Single replacements in a minibinder against a bis(5'-nucleosyl)-tetraphosphatase

The target was the symmetrical bis(5'-nucleosyl)-tetraphosphatase from Coriobacteriia, possibly a single domain of the protein. The binding site spanned several helices and proline-rich loops and mixed nonpolar surface with charged side chains.

Target sequence: MAGEDGGLYTAQERALVARLEADLKAQLAPKPCRLAHSLSVARTAEDLALTYGVDPLWARVAGILHDWDKVVAEDELVARARRLGVEMGVDLGLVRPLLHGIVAARELPARYPELPDEVWHAIAVHTTAAPEMSPLDEVLFVADGIEPLRPPAPGIEKTRALVGAAPLDDVFWSSFVGGIVYVLEEGRYLYPGSIDIYNALAAGRARTR

The starting design was a 75-residue minibinder with four helices.

Starting sequence: EYRYTKEEVLELYKRFYEFYQEEGLLTPDIELAFSLIYPFIMFHDDDFTKEDMANLFSLLDGDDDDDFEDLFFGR

All structures and changes in binding were predicted by computer, and none was measured. Each candidate carried one replacement in the running best, initially the starting design, and was compared with it.

1. The F16W variant was predicted to keep the affinity of the running best. In binder helix 1, F16 packed against target L149. Tryptophan retained that contact, reached target C33 and hydrogen-bonded to the L149 backbone. The larger ring evidently fitted, but its added contacts brought no clear benefit, and F16 was retained.

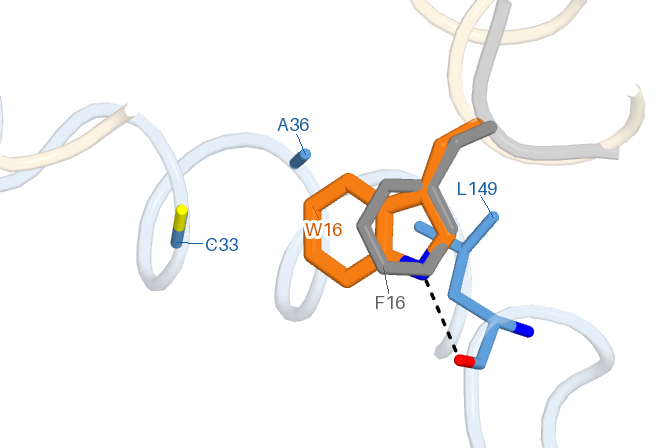
F16W with target C33, A36 and L149, showing the old side chain in gray, the new one in orange and target residues in blue. Here and below, any dashes link polar atoms that lie close in one sampled model; only those that persist from model to model count as bonds in the text.

2. Introduced into the binder, F19Y severely compromised predicted affinity and was rejected. F19, in helix 1, lay against target A36, L39, S40 and L149. Tyrosine kept these contacts and added hydrogen bonds to the backbone of L39 and S40. A hydroxyl in this largely nonpolar patch may have cost more in crowding and lost hydration than the bonds repaid.

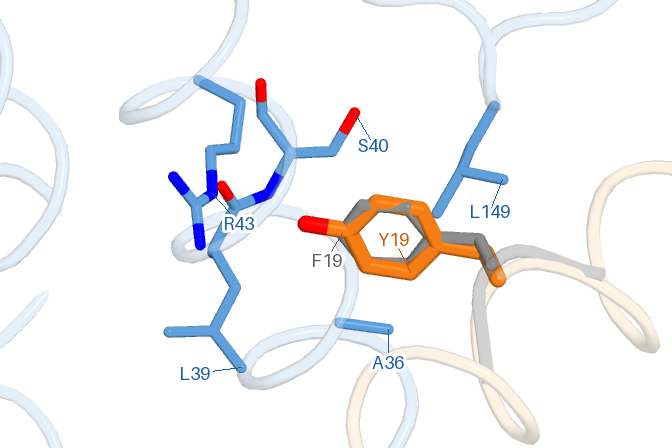
F19Y with target A36, L39, S40, R43 and L149.

3. The predicted change in binding for F72W was negligible. In binder helix 4, F72 packed on target P151 and made a backbone hydrogen bond to R150. Tryptophan preserved both and added a hydrogen bond to the target L149 backbone. The position appeared to accept extra bulk without rewarding it, and F72 stayed.

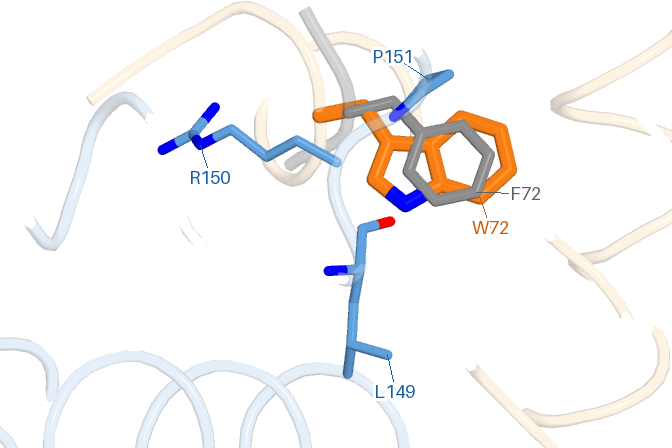
F72W with target L149, R150 and P151.

4. Modelled affinity after F72L stood level with that of the running best, which was unchanged. Leucine still touched target P151, although the backbone hydrogen bond to R150 disappeared. Together with the tryptophan result, this suggested that nonpolar side chains of quite different sizes could cover the proline.

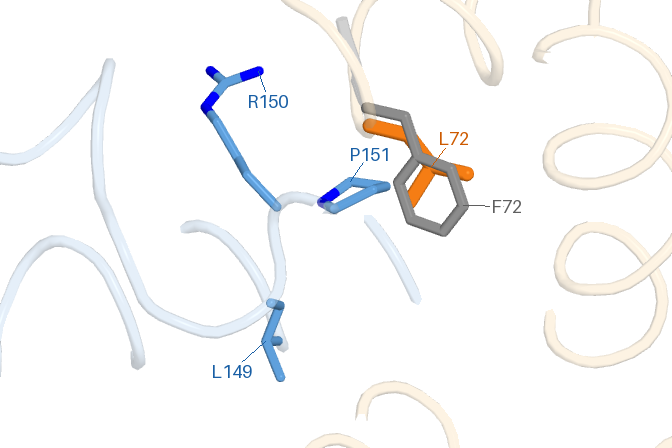
F72L with target L149, R150 and P151.

5. The L25T variant was predicted to lose affinity and was discarded. From the loop after helix 1, binder L25 rested against target L35, A36 and L39. Threonine gave up these contacts and touched target K25 instead. Being shorter and more polar, it probably could not cover the hydrophobic face of this target helix.

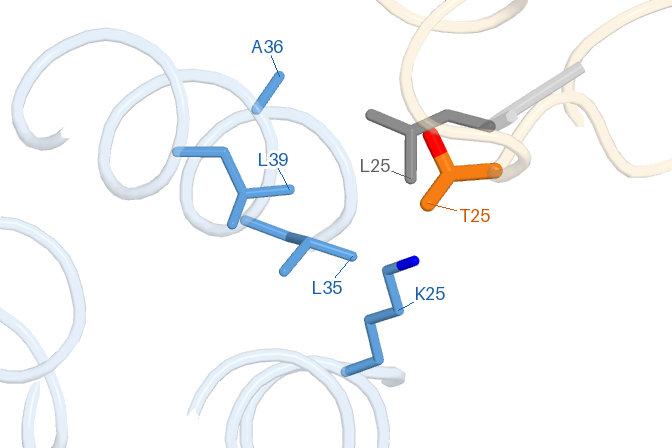
L25T with target K25, L35, A36 and L39.

6. R15P greatly weakened predicted affinity and was not kept. In binder helix 1, R15 packed against target P148 and hydrogen-bonded to its backbone, despite the nearby positive charge of target R160. Proline made no stable contact, and binder D67 lost its salt bridge to target K31. Proline also disrupts helices, so distortion may have added to the loss of the arginine's contacts.

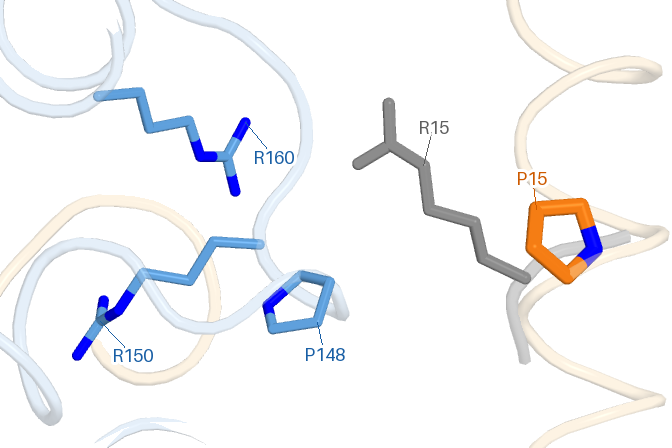
R15P with target P148, R150 and R160.

7. The computed change in binding for E23L was a decrease, and E23 was retained. This glutamate in binder helix 1 formed a salt bridge with target R43, though it also lay near the like-charged target E21. Leucine packed on target L39, while binder L25 lost its hold on A36 and L39. Binder E22 took over the bridge to R43, so the disturbed packing may have mattered as much as the missing charge.

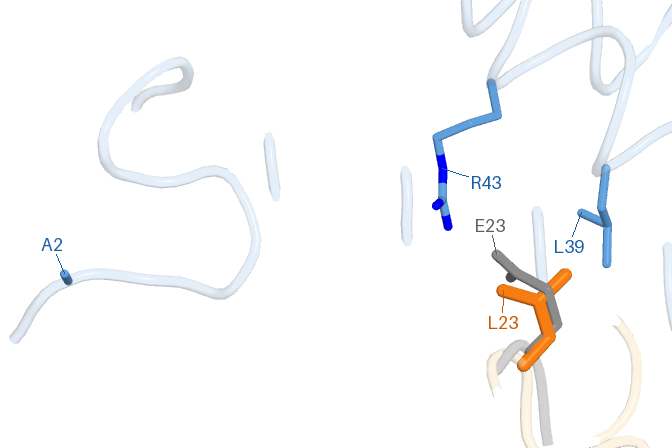
E23L with target A2, L39 and R43.

8. Predicted affinity after L60Y fell below that of the running best, and the replacement was dropped. Leucine and tyrosine both packed against target C33 from binder helix 3. The contacts did not explain the decline, although a larger, more polar ring may have fitted less comfortably.

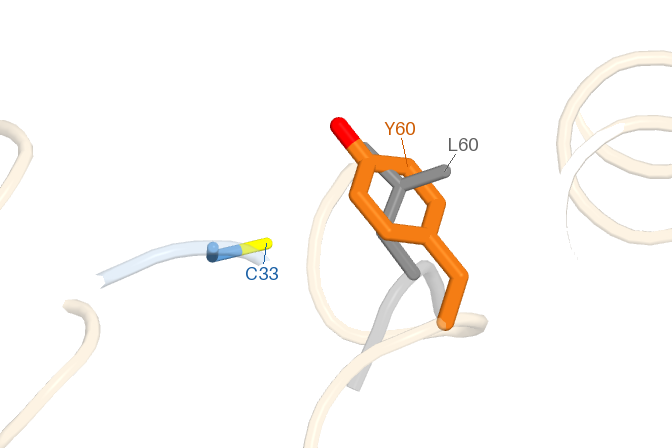
L60Y with target C33.

9. The Y20N variant was expected to bind about as well as the running best. Y20, in binder helix 1, packed on target A36, which the smaller asparagine only grazed. The tyrosine's contact thus seemed to contribute little, but there was no gain to carry forward.

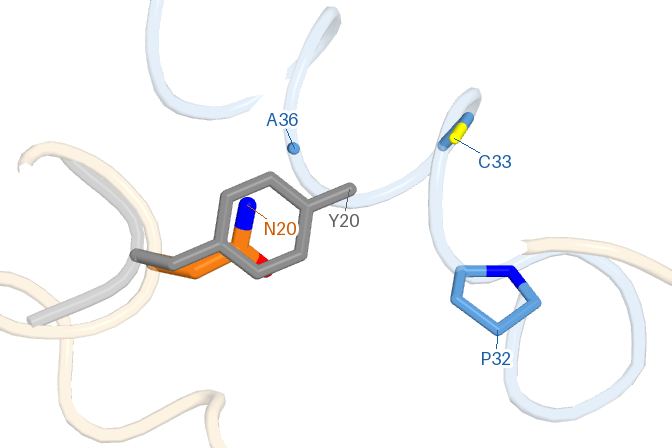
Y20N with target P32, C33 and A36.

10. Introduced at the binder's N-terminus, E1G conserved predicted affinity. Neither glutamate nor glycine made a lasting contact with the target, consistent with a position outside the interface. E1 was left in place.

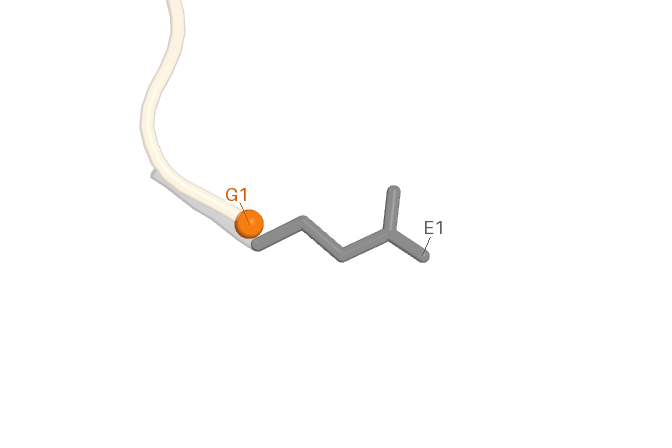
E1G, with no target residue near enough to be drawn.

11. For F73L, the modelled change in binding was a decrease. F73, in binder helix 4, packed against target P151 and Y182, whereas leucine only brushed Y182 and R188. Binder M53 also lost contact with P151, and binder D67 its salt bridge to target K31. Aromatic rings pack well against proline and tyrosine, and leucine probably could not span the same surface. F73 was retained.

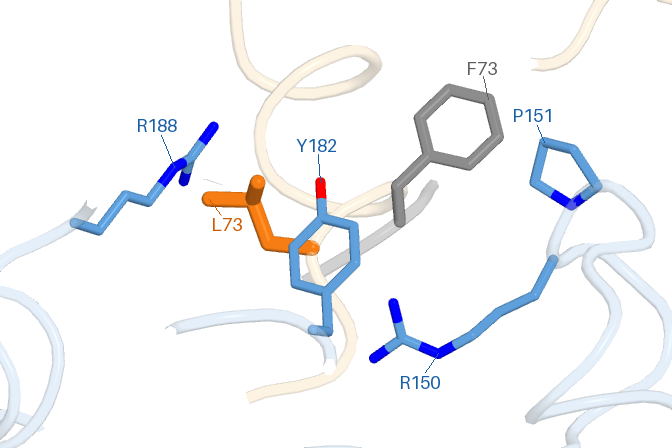
F73L with target R150, P151, Y182 and R188.

12. Computed affinity after R75V stood level with that of the running best. The binder's C-terminal arginine formed a salt bridge with target D144, packed on F141 and hydrogen-bonded to F141 and S175. Valine lost all of this and only skimmed target R150. Removing repulsion from R150 may have offset the loss, or the terminal contacts may have counted for little. R75 stayed.

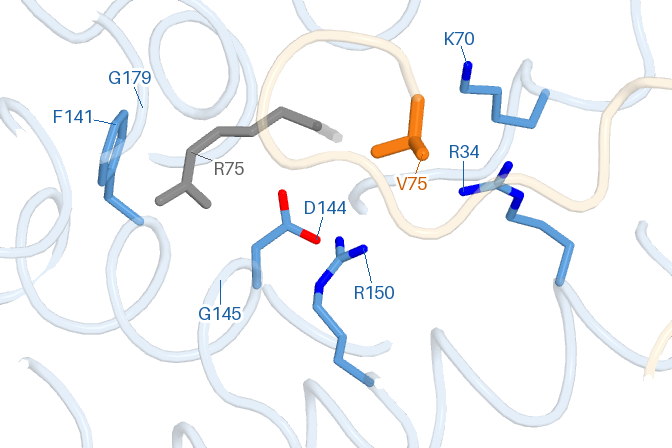
R75V with target residues including F141, D144 and R150.

13. The E22I variant was predicted to retain the affinity of the running best and was not adopted. In binder helix 1, E22 had only marginal contact with target A2, and isoleucine had no steady partner. The added hydrophobic surface apparently had nothing to pack against.

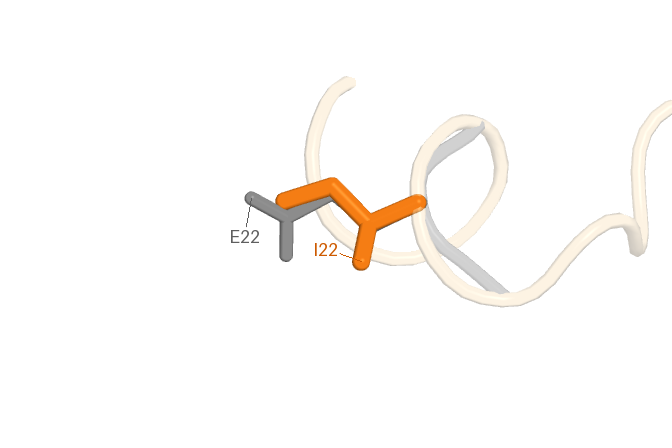
E22I, with no target residue near enough to be drawn.

14. Placed in binder helix 4, L71I conserved modelled affinity. Both isomers packed against target C33, R34 and H37 and made a backbone hydrogen bond to R150. The site appeared indifferent to the change in branching, and L71 was kept.

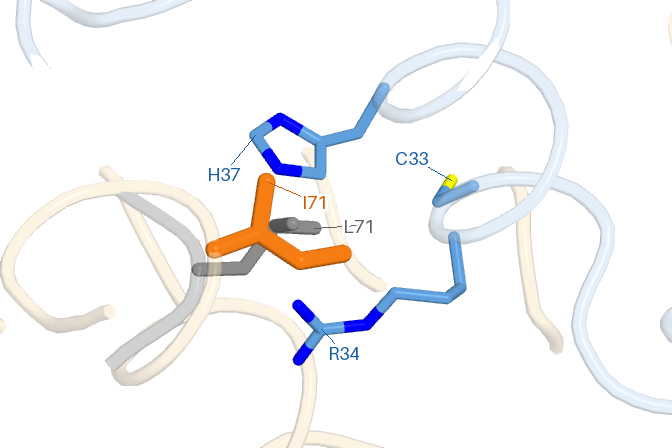
L71I with target C33, R34 and H37.

15. The predicted change in binding for Y20F was an increase, and this candidate became the running best. Without the hydroxyl, the helix 1 ring kept its contact with target A36 and also packed against P32. Asparagine had also removed the phenolic hydroxyl but gave no gain, so the benefit probably came from a fully nonpolar ring meeting these nonpolar residues.

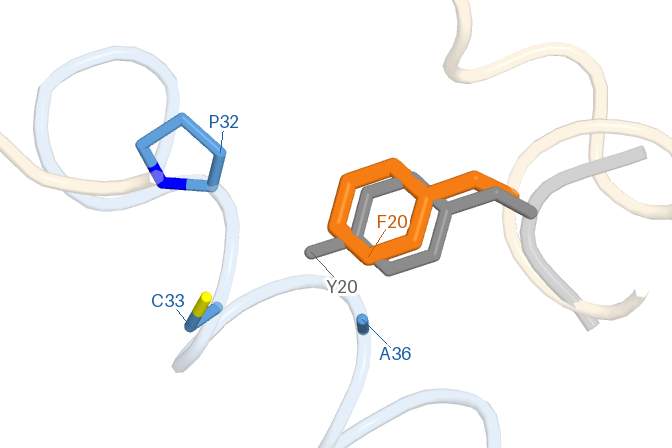
Y20F with target P32, C33 and A36.

16. Predicted affinity after D70Q stood level with that of the running best, now carrying Y20F. In that design, D70 in binder helix 4 formed a salt bridge with target R188. Glutamine made only glancing contacts with target K70, P97, R150 and R188, but binder E69 picked up the bridge to R188. The neighboring acid may have compensated, and D70 was retained.

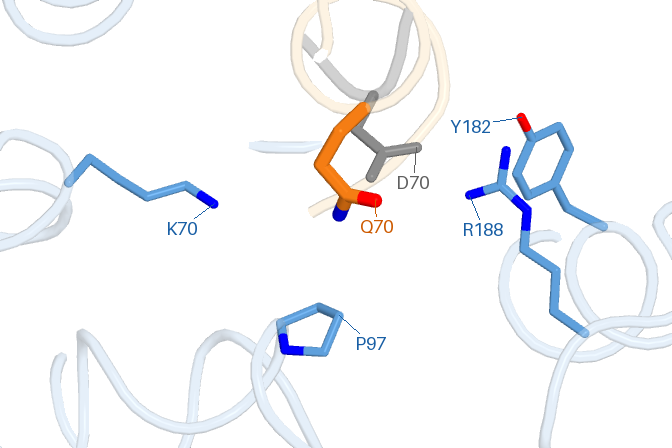
D70Q with target K70, P97, Y182 and R188.

17. The F68V variant was predicted to gain affinity and became the running best, with Y20F retained. Valine, like phenylalanine, touched target C33 from binder helix 4, but the surrounding contacts shifted. Binder D70 exchanged its salt bridge with target R188 for bridges with R34 and K70. Binder D67 gave up its bridge to target K70 and packed against K31, and binder F72 lost its backbone hydrogen bond to target R150. The smaller side chain may have let the helix settle better against these basic residues.

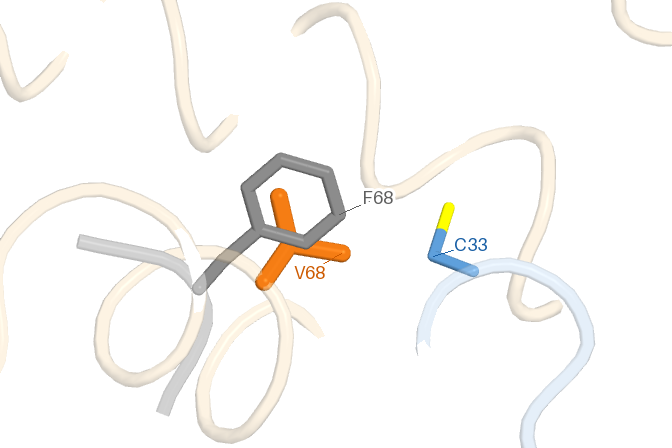
F68V with target C33.

18. Introduced into binder helix 3, F57G sharply reduced predicted affinity and was rejected. Neither residue more than grazed target C33, so direct contact did not account for the loss. Elsewhere, binder V68 lost its packing on C33, binder E23 its packing on target L39, and binder F73 its backbone hydrogen bond to target R188. F57 probably supported the binder's own fold, which glycine would loosen by leaving a cavity and weakening the helix.

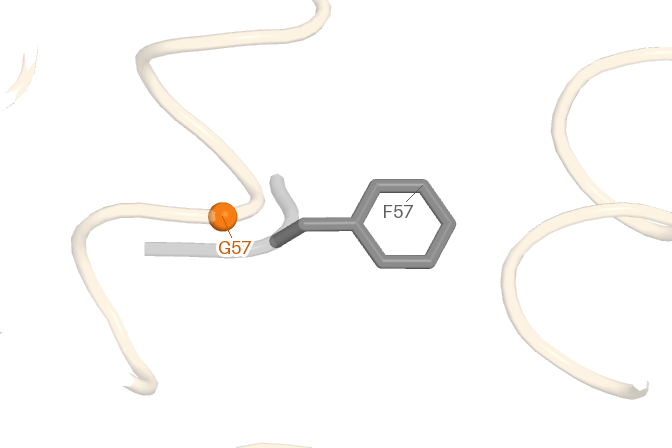
F57G, with no target residue near enough to be drawn.

The best design overall combined Y20F and F68V. It was predicted to bind better than the starting design, and its interface was modelled with confidence.

Final sequence: EYRYTKEEVLELYKRFYEFFQEEGLLTPDIELAFSLIYPFIMFHDDDFTKEDMANLFSLLDGDDDDDVEDLFFGR

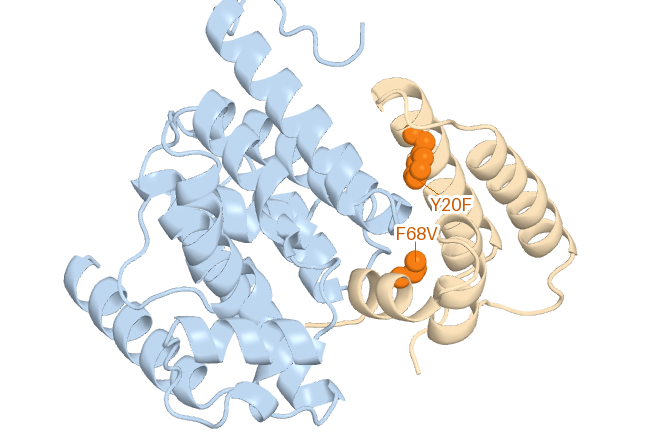
The final complex, with the target in pale blue, the binder in pale orange and the side chains that differ from the start as orange spheres.

The predictions favored nonpolar coverage of the target surface from P32 to L39, with phenylalanine at binder positions 19 and 20 and leucine at 25. Beside target C33, they favored moderate aliphatic side chains, leucine at binder 60 and valine at 68, over the aromatic alternatives tested. Along the target loop from P148 to P152 and at nearby Y182, they supported arginine at binder 15 and phenylalanine at 73, while positions 16 and 72 tolerated other hydrophobic residues, as did 71 against target C33, R34 and H37.

Glutamate was preferred to leucine at binder 23, opposite target R43. Binder D67 and D70 complemented target K31, R34 and K70, although the charge at 70 was dispensable when tested and D67 was never varied. Binder positions 1, 22 and 75 showed little sensitivity. The changes to avoid, according to the predictions, were a hydroxyl on the ring at 19, proline at 15, glycine at 57, a short polar residue at 25, and the loss of the aromatic ring at 73.